User: The target is an Ig-like domain-containing protein from Acinetobacter.

Target sequence: MLNEDGSQITGTGEPGSTIEVKDQDGNVIGTAEVGEDGNYVVELSPAQNSGEDLTVNATDKAGNVSPDVSVSTPDTTAPDAPTAVLNEDGSQITGTGEPGSSIEVKDQDGNVIGTAEVGEDGNYVVELSPAQNSGEDLTVNATDKAGNVSPDVIISTPDTTAPDAPTAVLNEDGSQITVHR

Starting minibinder: SMEEVERRLREVGEKILREPGKNFDENLDEISRLLREEARYPGANRFFYRLGEFLLEKANEEMKFAKGRREARAARRALGALLQRIQATIRANR

The predicted pose of the binder on its target:
């Protein structure tokens, strides 16, 4: 498994085997041996964060080479998505993110309805005024100081609003009511 | 019972946040199963918002006492996976 910044691949294999990692051009960019516990860690230098696939195989002590396994690399130019928790009445989002990043909350129309900065402890709070309680989804993302924008997190709001008043239409003779919304 | 499902949701959620590298997929599947069961009760979405707040609090405890950046990031990612499933359940249940 490739880590978040593309600097390490971890996994399992036959103890004593050699792990070889190649880039798309066939260059060996990392190797490791599988430990007695069956685990390995391959350091990748430079980190592999372009979204390109890597190839991993194992060679046992006898020289037998395993089939290749393809591992997709992350695109780590974007920061991790923040976490986001909306309270019951839709008035506040709390969550975690990268310290110093900026949080934006958008409604379904794309309007920014709240912002915050992530504190040094990794926490943030966004007050939403008015409260978001119509059942519509909100979008939360983070922008780091370099301007890289995280993936969106989608938050469903509670639906505590009353429905629109029904309309009533009488038929021609006025003896019956039909209710429409 | 509803109280039992809610108790188990909190327990399994805390377990995932405390030990995110241990039986992660199995525990997340259990979360999904429990969320579907809870969704059958009236007012489940109100509990799901409270569950999100509870899990954020527990994740913060794990990040505060993490031995290093790798462990703290693992807790945050585990929280993200939990919240994603809760939000998907809220959307399906509305």
């Amino acid at each position: 498994m490739l880590n978040e910044d593309g600097s390490q691949i971890t996994g399992t294999g036959e103890p004593g085997s050699t792990i070889e990692v190649k880039d798309q051009d066939g260059n060996v960019i990392g190797t490791a041996e599988v430990g007695e516990d069956g685990n390995y860690v391959v350091e990748l230098s430079p980190a592999q964060n372009s979204g390109e696939d890597l190839t991993v195989n194992a060679t046992d002590k006898a020289g037998n080479v395993s089939p290749d396994v393809s591992v997709s690399t992350p695109d780590t130019t974007a920061p991790d998505a923040p976490t986001a928790v909306l309270n019951e009445d839709g008035s506040q989002i709390t969550g975690t993110g990268e310290p110093g990043s900026s949080i934006e909350v958008k409604d379904q129309d794309g309007n920014v309805i709240g912002t915050a900065e992530v504190g040094e402890d990794g926490n943030y709070v966004v007050e939403l005024s008015p409260a978001q309680n119509s059942g519509e989804d909100l979008t939360v993302n983070a922008t780091d100081k370099a301007g890289n924008v995280s993936p969106d997190v989608i938050i469903s709001t509670p639906d505590t609003t009353a429905p629109d008043a029904p309309t009533a239409v009488l038929n021609e003779d006025g003896s019956q009511i039909t209710v429409h919304r | 019972s509803m109280e039992e499902v809610e108790r188990r949701l909190r327990e399994v959620g805390e377990k995932i946040l405390r030990e995110p590298g241990k039986n992660f997929d199995e525990n997340l599947d259990e979360i999904s199963r429990l969320l579907r069961e809870e969704a059958r009760y009236p007012g489940a979405n109100r509990f799901f918002y409270r569950l999100g707040e509870f899990l954020l609090e527990k994740a913060n405890e794990e990040m505060k006492f993490a031995k290093g950046r790798r462990e703290a990031r693992a807790a945050r990612r585990a929280l993200g996976a939990l919240l994603q499933r809760i939000q998907a359940t809220i959307r399906a249940n509305r």

Advisor: All structures and binding outcomes here are computed predictions, not measurements.

User: Does L56F+N60Q weaken or strengthen the binder's association with the target?

Advisor: It weakens predicted binding sharply. In helix 3, L56 rests against the target's V85, T94 and G95, while N60 hydrogen-bonds to target N123. The variant has no reliable pose; both larger side chains may overfill their space.

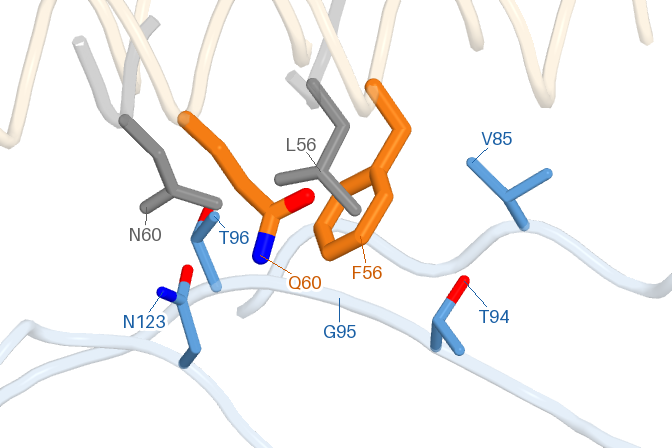
L56F+N60Q near target V85, T94, G95 and N123, with old side chains gray, new ones orange and target residues blue. In every panel, a dashed line is a polar contact in that particular model; a bond that most other predictions lack is treated as absent in the text.

User: In what direction, if any, would L56M+R70Y move binding?

Advisor: Far downward, in the prediction, with no dependable pose. R70 has no stable target contact, so suspicion falls on methionine, which may fit the strand surface less snugly than branched leucine.

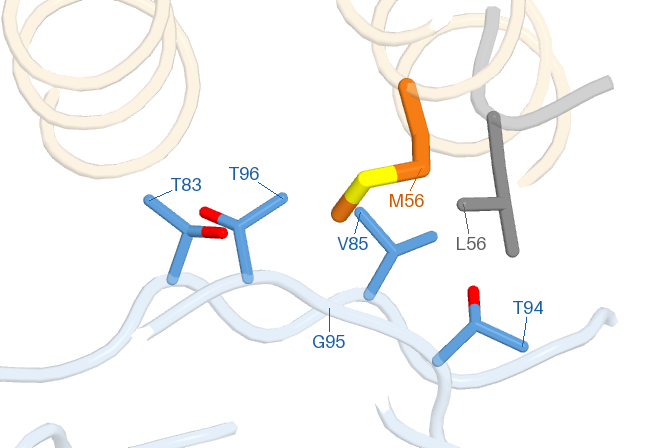
L56M beside target V85, T94 and G95.

User: Is R50Y+E53D+Q87H+R94K worth trying?

Advisor: Probably not; binding is predicted to fall. Binder R50 and R94 form salt bridges with target E88 and D137. Binder E53 touches target V85 and N87, and binder Q87 hydrogen-bonds to target S156's backbone. With all altered and the pose uncertain, blame cannot be assigned.

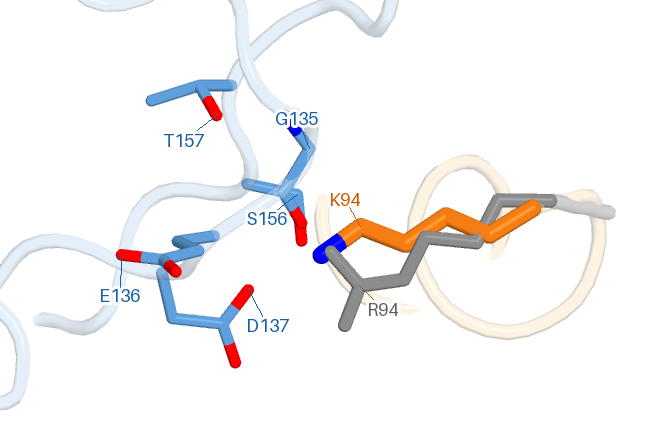
R94K, overlaid on the earlier pose, near target G135 and D137.

User: Does R46E+R94E represent an improvement in binding?

Advisor: No, a predicted regression, without a trustworthy pose. Binder R46 pairs with target E88, and R94 with target D137. Reversing these charges probably turns attraction into repulsion.

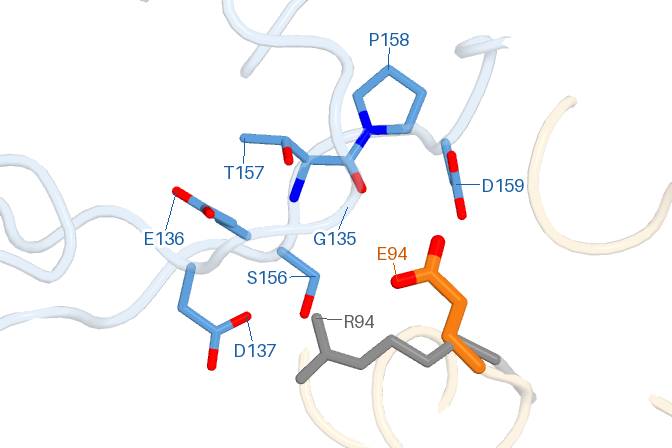
R94E near target E136, D137 and D159.

User: Does R77M+Q87Y+R91L+R94H weaken or strengthen the association?

Advisor: It is predicted to weaken it greatly, and docking becomes uncertain. Helix 4's R77 pairs with target D80, while R91 grazes target D137. Removing these arginines and R94 plausibly costs attraction to an acidic surface, though tyrosine's bulk could also matter.

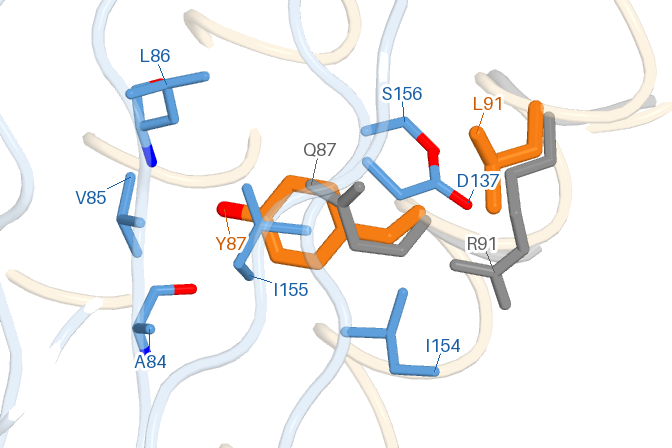
Q87Y+R91L, overlaid on the earlier pose, near target D137, I155 and S156.

User: Which way would Y49W+R94K move binding?

Advisor: Downward, as modelled, with no clear pose. Binder Y49 lies against target L86, E88 and P158 and hydrogen-bonds to the S156 and T157 backbone. Tryptophan lacks the hydroxyl, and lysine may not reproduce R94's bond to target G135's backbone.

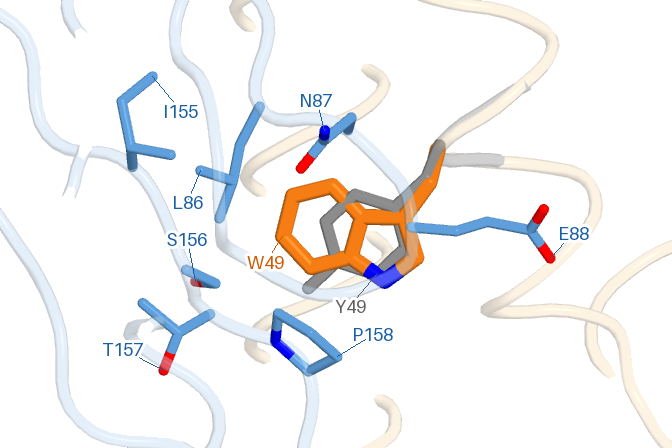
Y49W, overlaid on the earlier pose, near target E88, S156 and P158.

User: I'm thinking about N45Q+L82M. Worth it?

Advisor: Probably, yes. A gain is predicted, making this the current lead. Neither position holds a steady target contact before or after, and binder I90 stops touching target S156, so the contacts don't explain it.

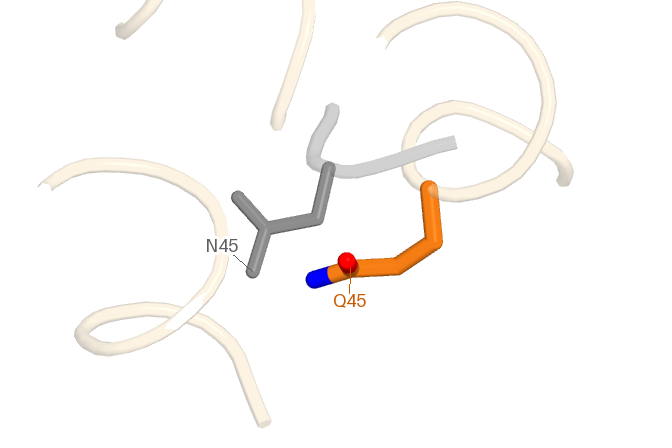
N45Q, with no target residue close enough to draw.

User: Does V12A+R76H improve on the current lead?

Advisor: Yes, a predicted improvement, and both carry forward. Binder R76 touches target T96 and G97 and pairs with E98. Histidine instead nestles against target P82 and T96, hydrogen-bonding to T96 and A81's backbone. That compact polar fit may help, though V12A, off the interface in helix 1, could contribute.

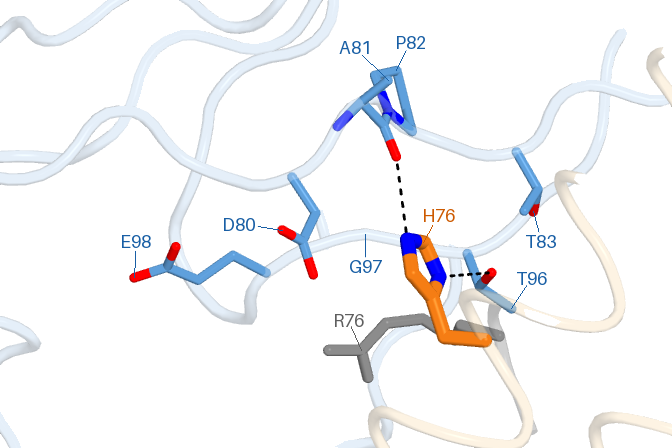
R76H among target A81, P82, T96 and E98.

User: Does R50A+R70S+L83S+R94A weaken or strengthen the association?

Advisor: It weakens it severely in the prediction, leaving no credible pose. The arginines take with them salt bridges to target E88, D23 and D137, respectively. Serine probably cannot replace binder L83's hydrophobic cover over target T83 and V85.

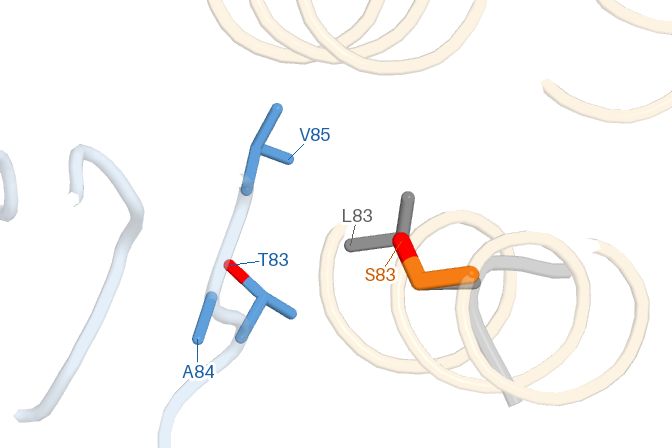
L83S beside target T83, A84 and V85.

User: Where would M63Q+R91K take binding?

Advisor: Downward, by prediction. Binder K91 gains a salt bridge to target D137, which R91 only brushes, but Q63 largely gives up methionine's contact with target T96. The lost packing may outweigh the new charge pair.

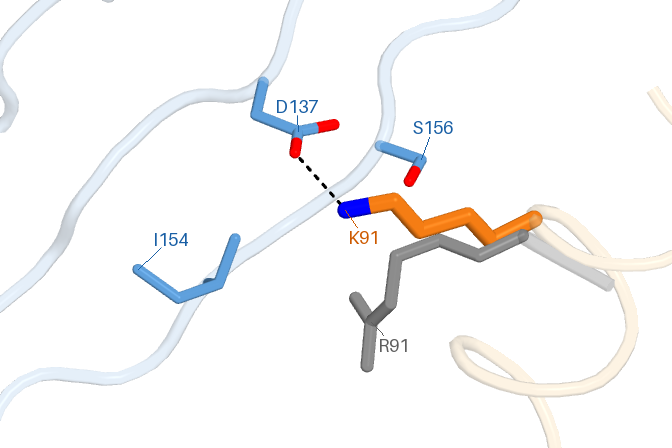
R91K near target D137, I154 and S156.

User: Is R46I+E53A worth making?

Advisor: Not for binding; little change is expected, so the current lead stays. Binder I46 loses the salt bridge to target E88, and A53 only skims target V85, losing N87. Those original contacts appear dispensable, perhaps partly because R50 also reaches E88.

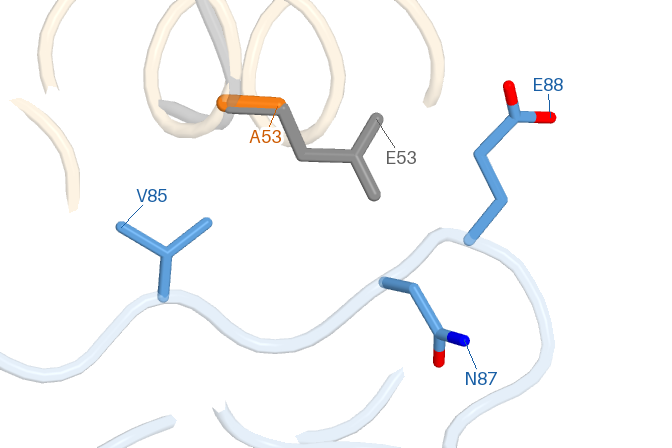
E53A near target V85, N87 and E88.

User: Is E53H+L79T an improvement?

Advisor: No, a large predicted regression with an unresolved pose. Binder L79 sits against target T83, which shorter, polar threonine may cover poorly. Since alanine seems tolerated at 53, any harm from histidine more likely reflects awkward shape than lost glutamate.

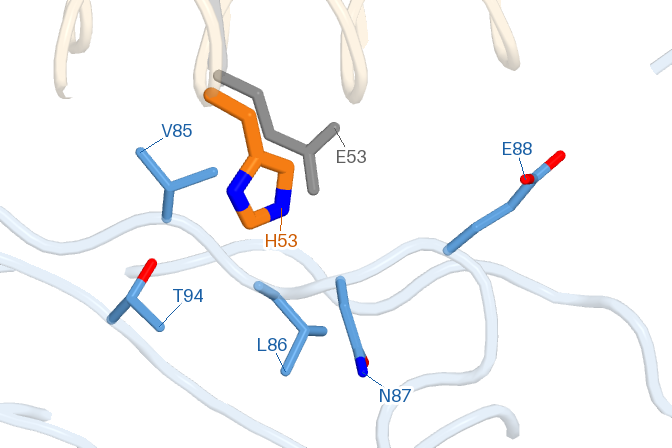
E53H near target V85, N87 and T94.

User: Does Y49F+Q87E weaken or strengthen the association?

Advisor: Predicted binding weakens greatly. Binder F49 still touches target T157 and P158 but loses tyrosine's backbone hydrogen bonds. Binder E87 keeps its bond to target S156, yet brings negative charge near target D137. Both effects could hurt, despite a new salt bridge from R91 to D137.

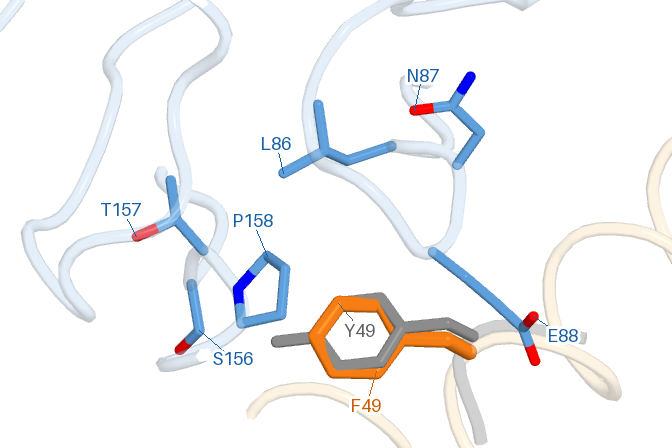
Y49F near target S156, T157 and P158.

User: In what direction would F65K+R69E+A75L+H76R move binding?

Advisor: Upward, the prediction says, and this becomes the current lead. Binder R69 leaves its salt bridge with target E52, and E69 just grazes target P99. Restored R76 trades histidine's hydrogen bonds for packing against target T96 and G97, while binder R77 now also leans on target D80. Positions 65 and 75 make no steady contact. The cause is unclear, but histidine is evidently not essential.

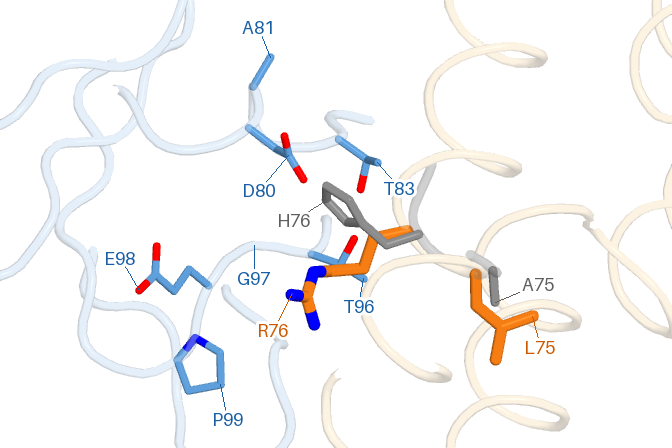
H76R+A75L near target D80, T96 and G97.

User: What about Y49F+L79V? Worth it?

Advisor: Probably not; a steep fall is predicted, with no settled pose. Binder F49 again lacks the hydroxyl for target S156's backbone, and V79 has less reach toward target T83. Both echo earlier losses, though neither is isolated.

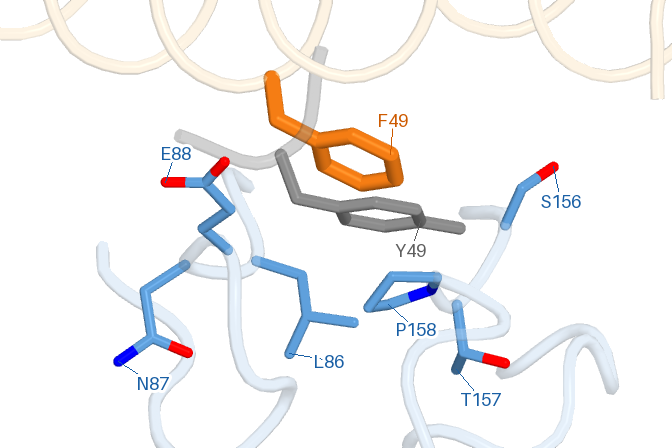
Y49F beside target E88, S156 and P158.

User: Does E53P+L83M improve binding?

Advisor: No, it is predicted to be far worse. Both new residues touch target V85, but P53 loses target N87 and M83 loses target T83. Proline also lacks the backbone NH that helices rely on, so it may distort helix 3.

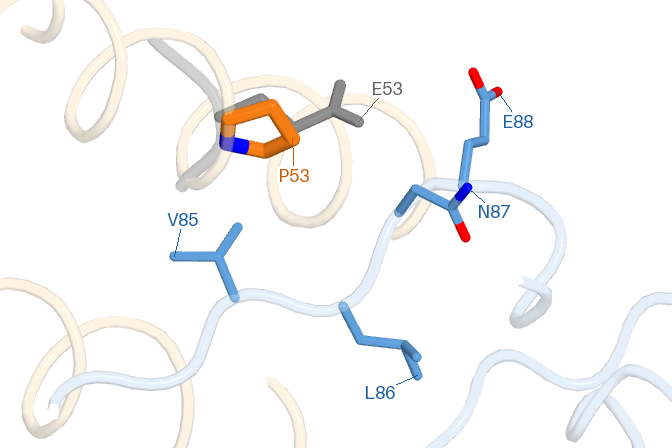
E53P beside target V85 and N87.

User: Does G52A+L56K weaken or strengthen the association?

Advisor: It weakens modelled binding considerably. Binder A52 packs against target V85, which glycine hardly reaches. K56 keeps target V85 and T94 but loses G95, and binder E53 loses its contacts. Lysine probably suits this uncharged patch poorly, and alanine may nudge the helix away.

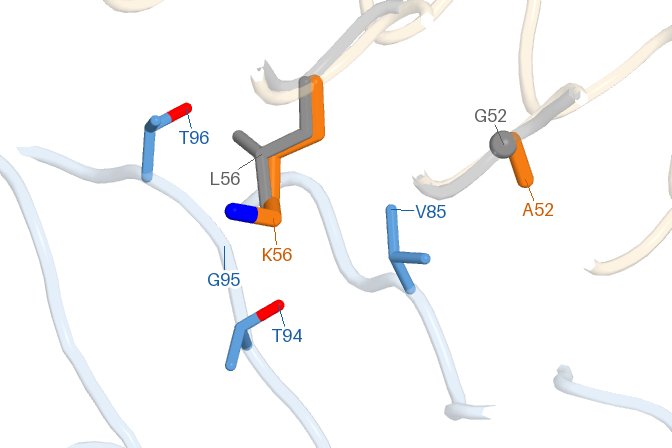
L56K+G52A against target V85, T94 and G95.

User: Which way would R76D+R94V move binding?

Advisor: Steeply downward in the prediction, with no convincing pose. Aspartate replaces binder R76's long side chain over target T96 and G97 and may be repelled by nearby E98. Valine cannot make R94's salt bridge to target D137.

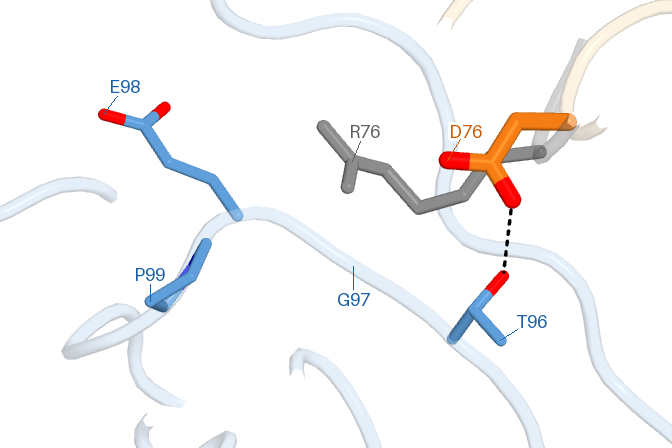
R76D near target T96, G97 and E98.

User: Which design is best overall?

Advisor: The round 14 lead, which carries V12A+N45Q+F65K+R69E+A75L+L82M, with position 76 back to arginine. It is predicted to bind far better than the start, with a confidently modelled interface. None of these substitutions makes a steady target contact, so their benefit may be indirect.

Its sequence: SMEEVERRLREAGEKILREPGKNFDENLDEISRLLREEARYPGAQRFFYRLGEFLLEKANEEMKKAKGEREARALRRALGAMLQRIQATIRANR

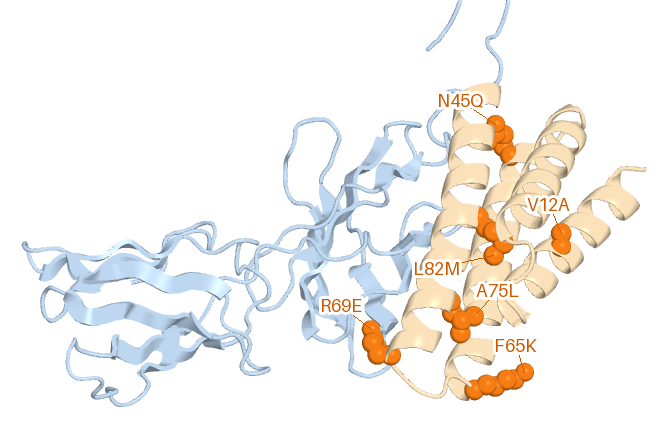
The final complex, with the target pale blue, the binder pale orange and side chains differing from the start as orange spheres.

User: What does this target want from a binder?

Advisor: The predictions favor helices 3 and 4 laid across its strands, with leucines at binder positions 56, 79 and 83 covering target T83, V85, T94 and G95. Around them, they favor hydrogen-bonding side chains: binder Y49 and neutral Q87 for target S156's backbone, and N60 for target N123.

At the acidic edges, they favor binder R94 for target D137 and G135, R77 for target D80, and an arginine near target E88, where R50 may suffice. Binder position 76 accepts arginine or histidine against target T96, and 53 appears to tolerate alanine.

They disfavor acidic residues at binder positions 76, 87 and 94, proline within helix 3, and replacing the central leucines, Y49 or R94, even with similar residues. Because substitutions always come in groups, each of these preferences remains an inference.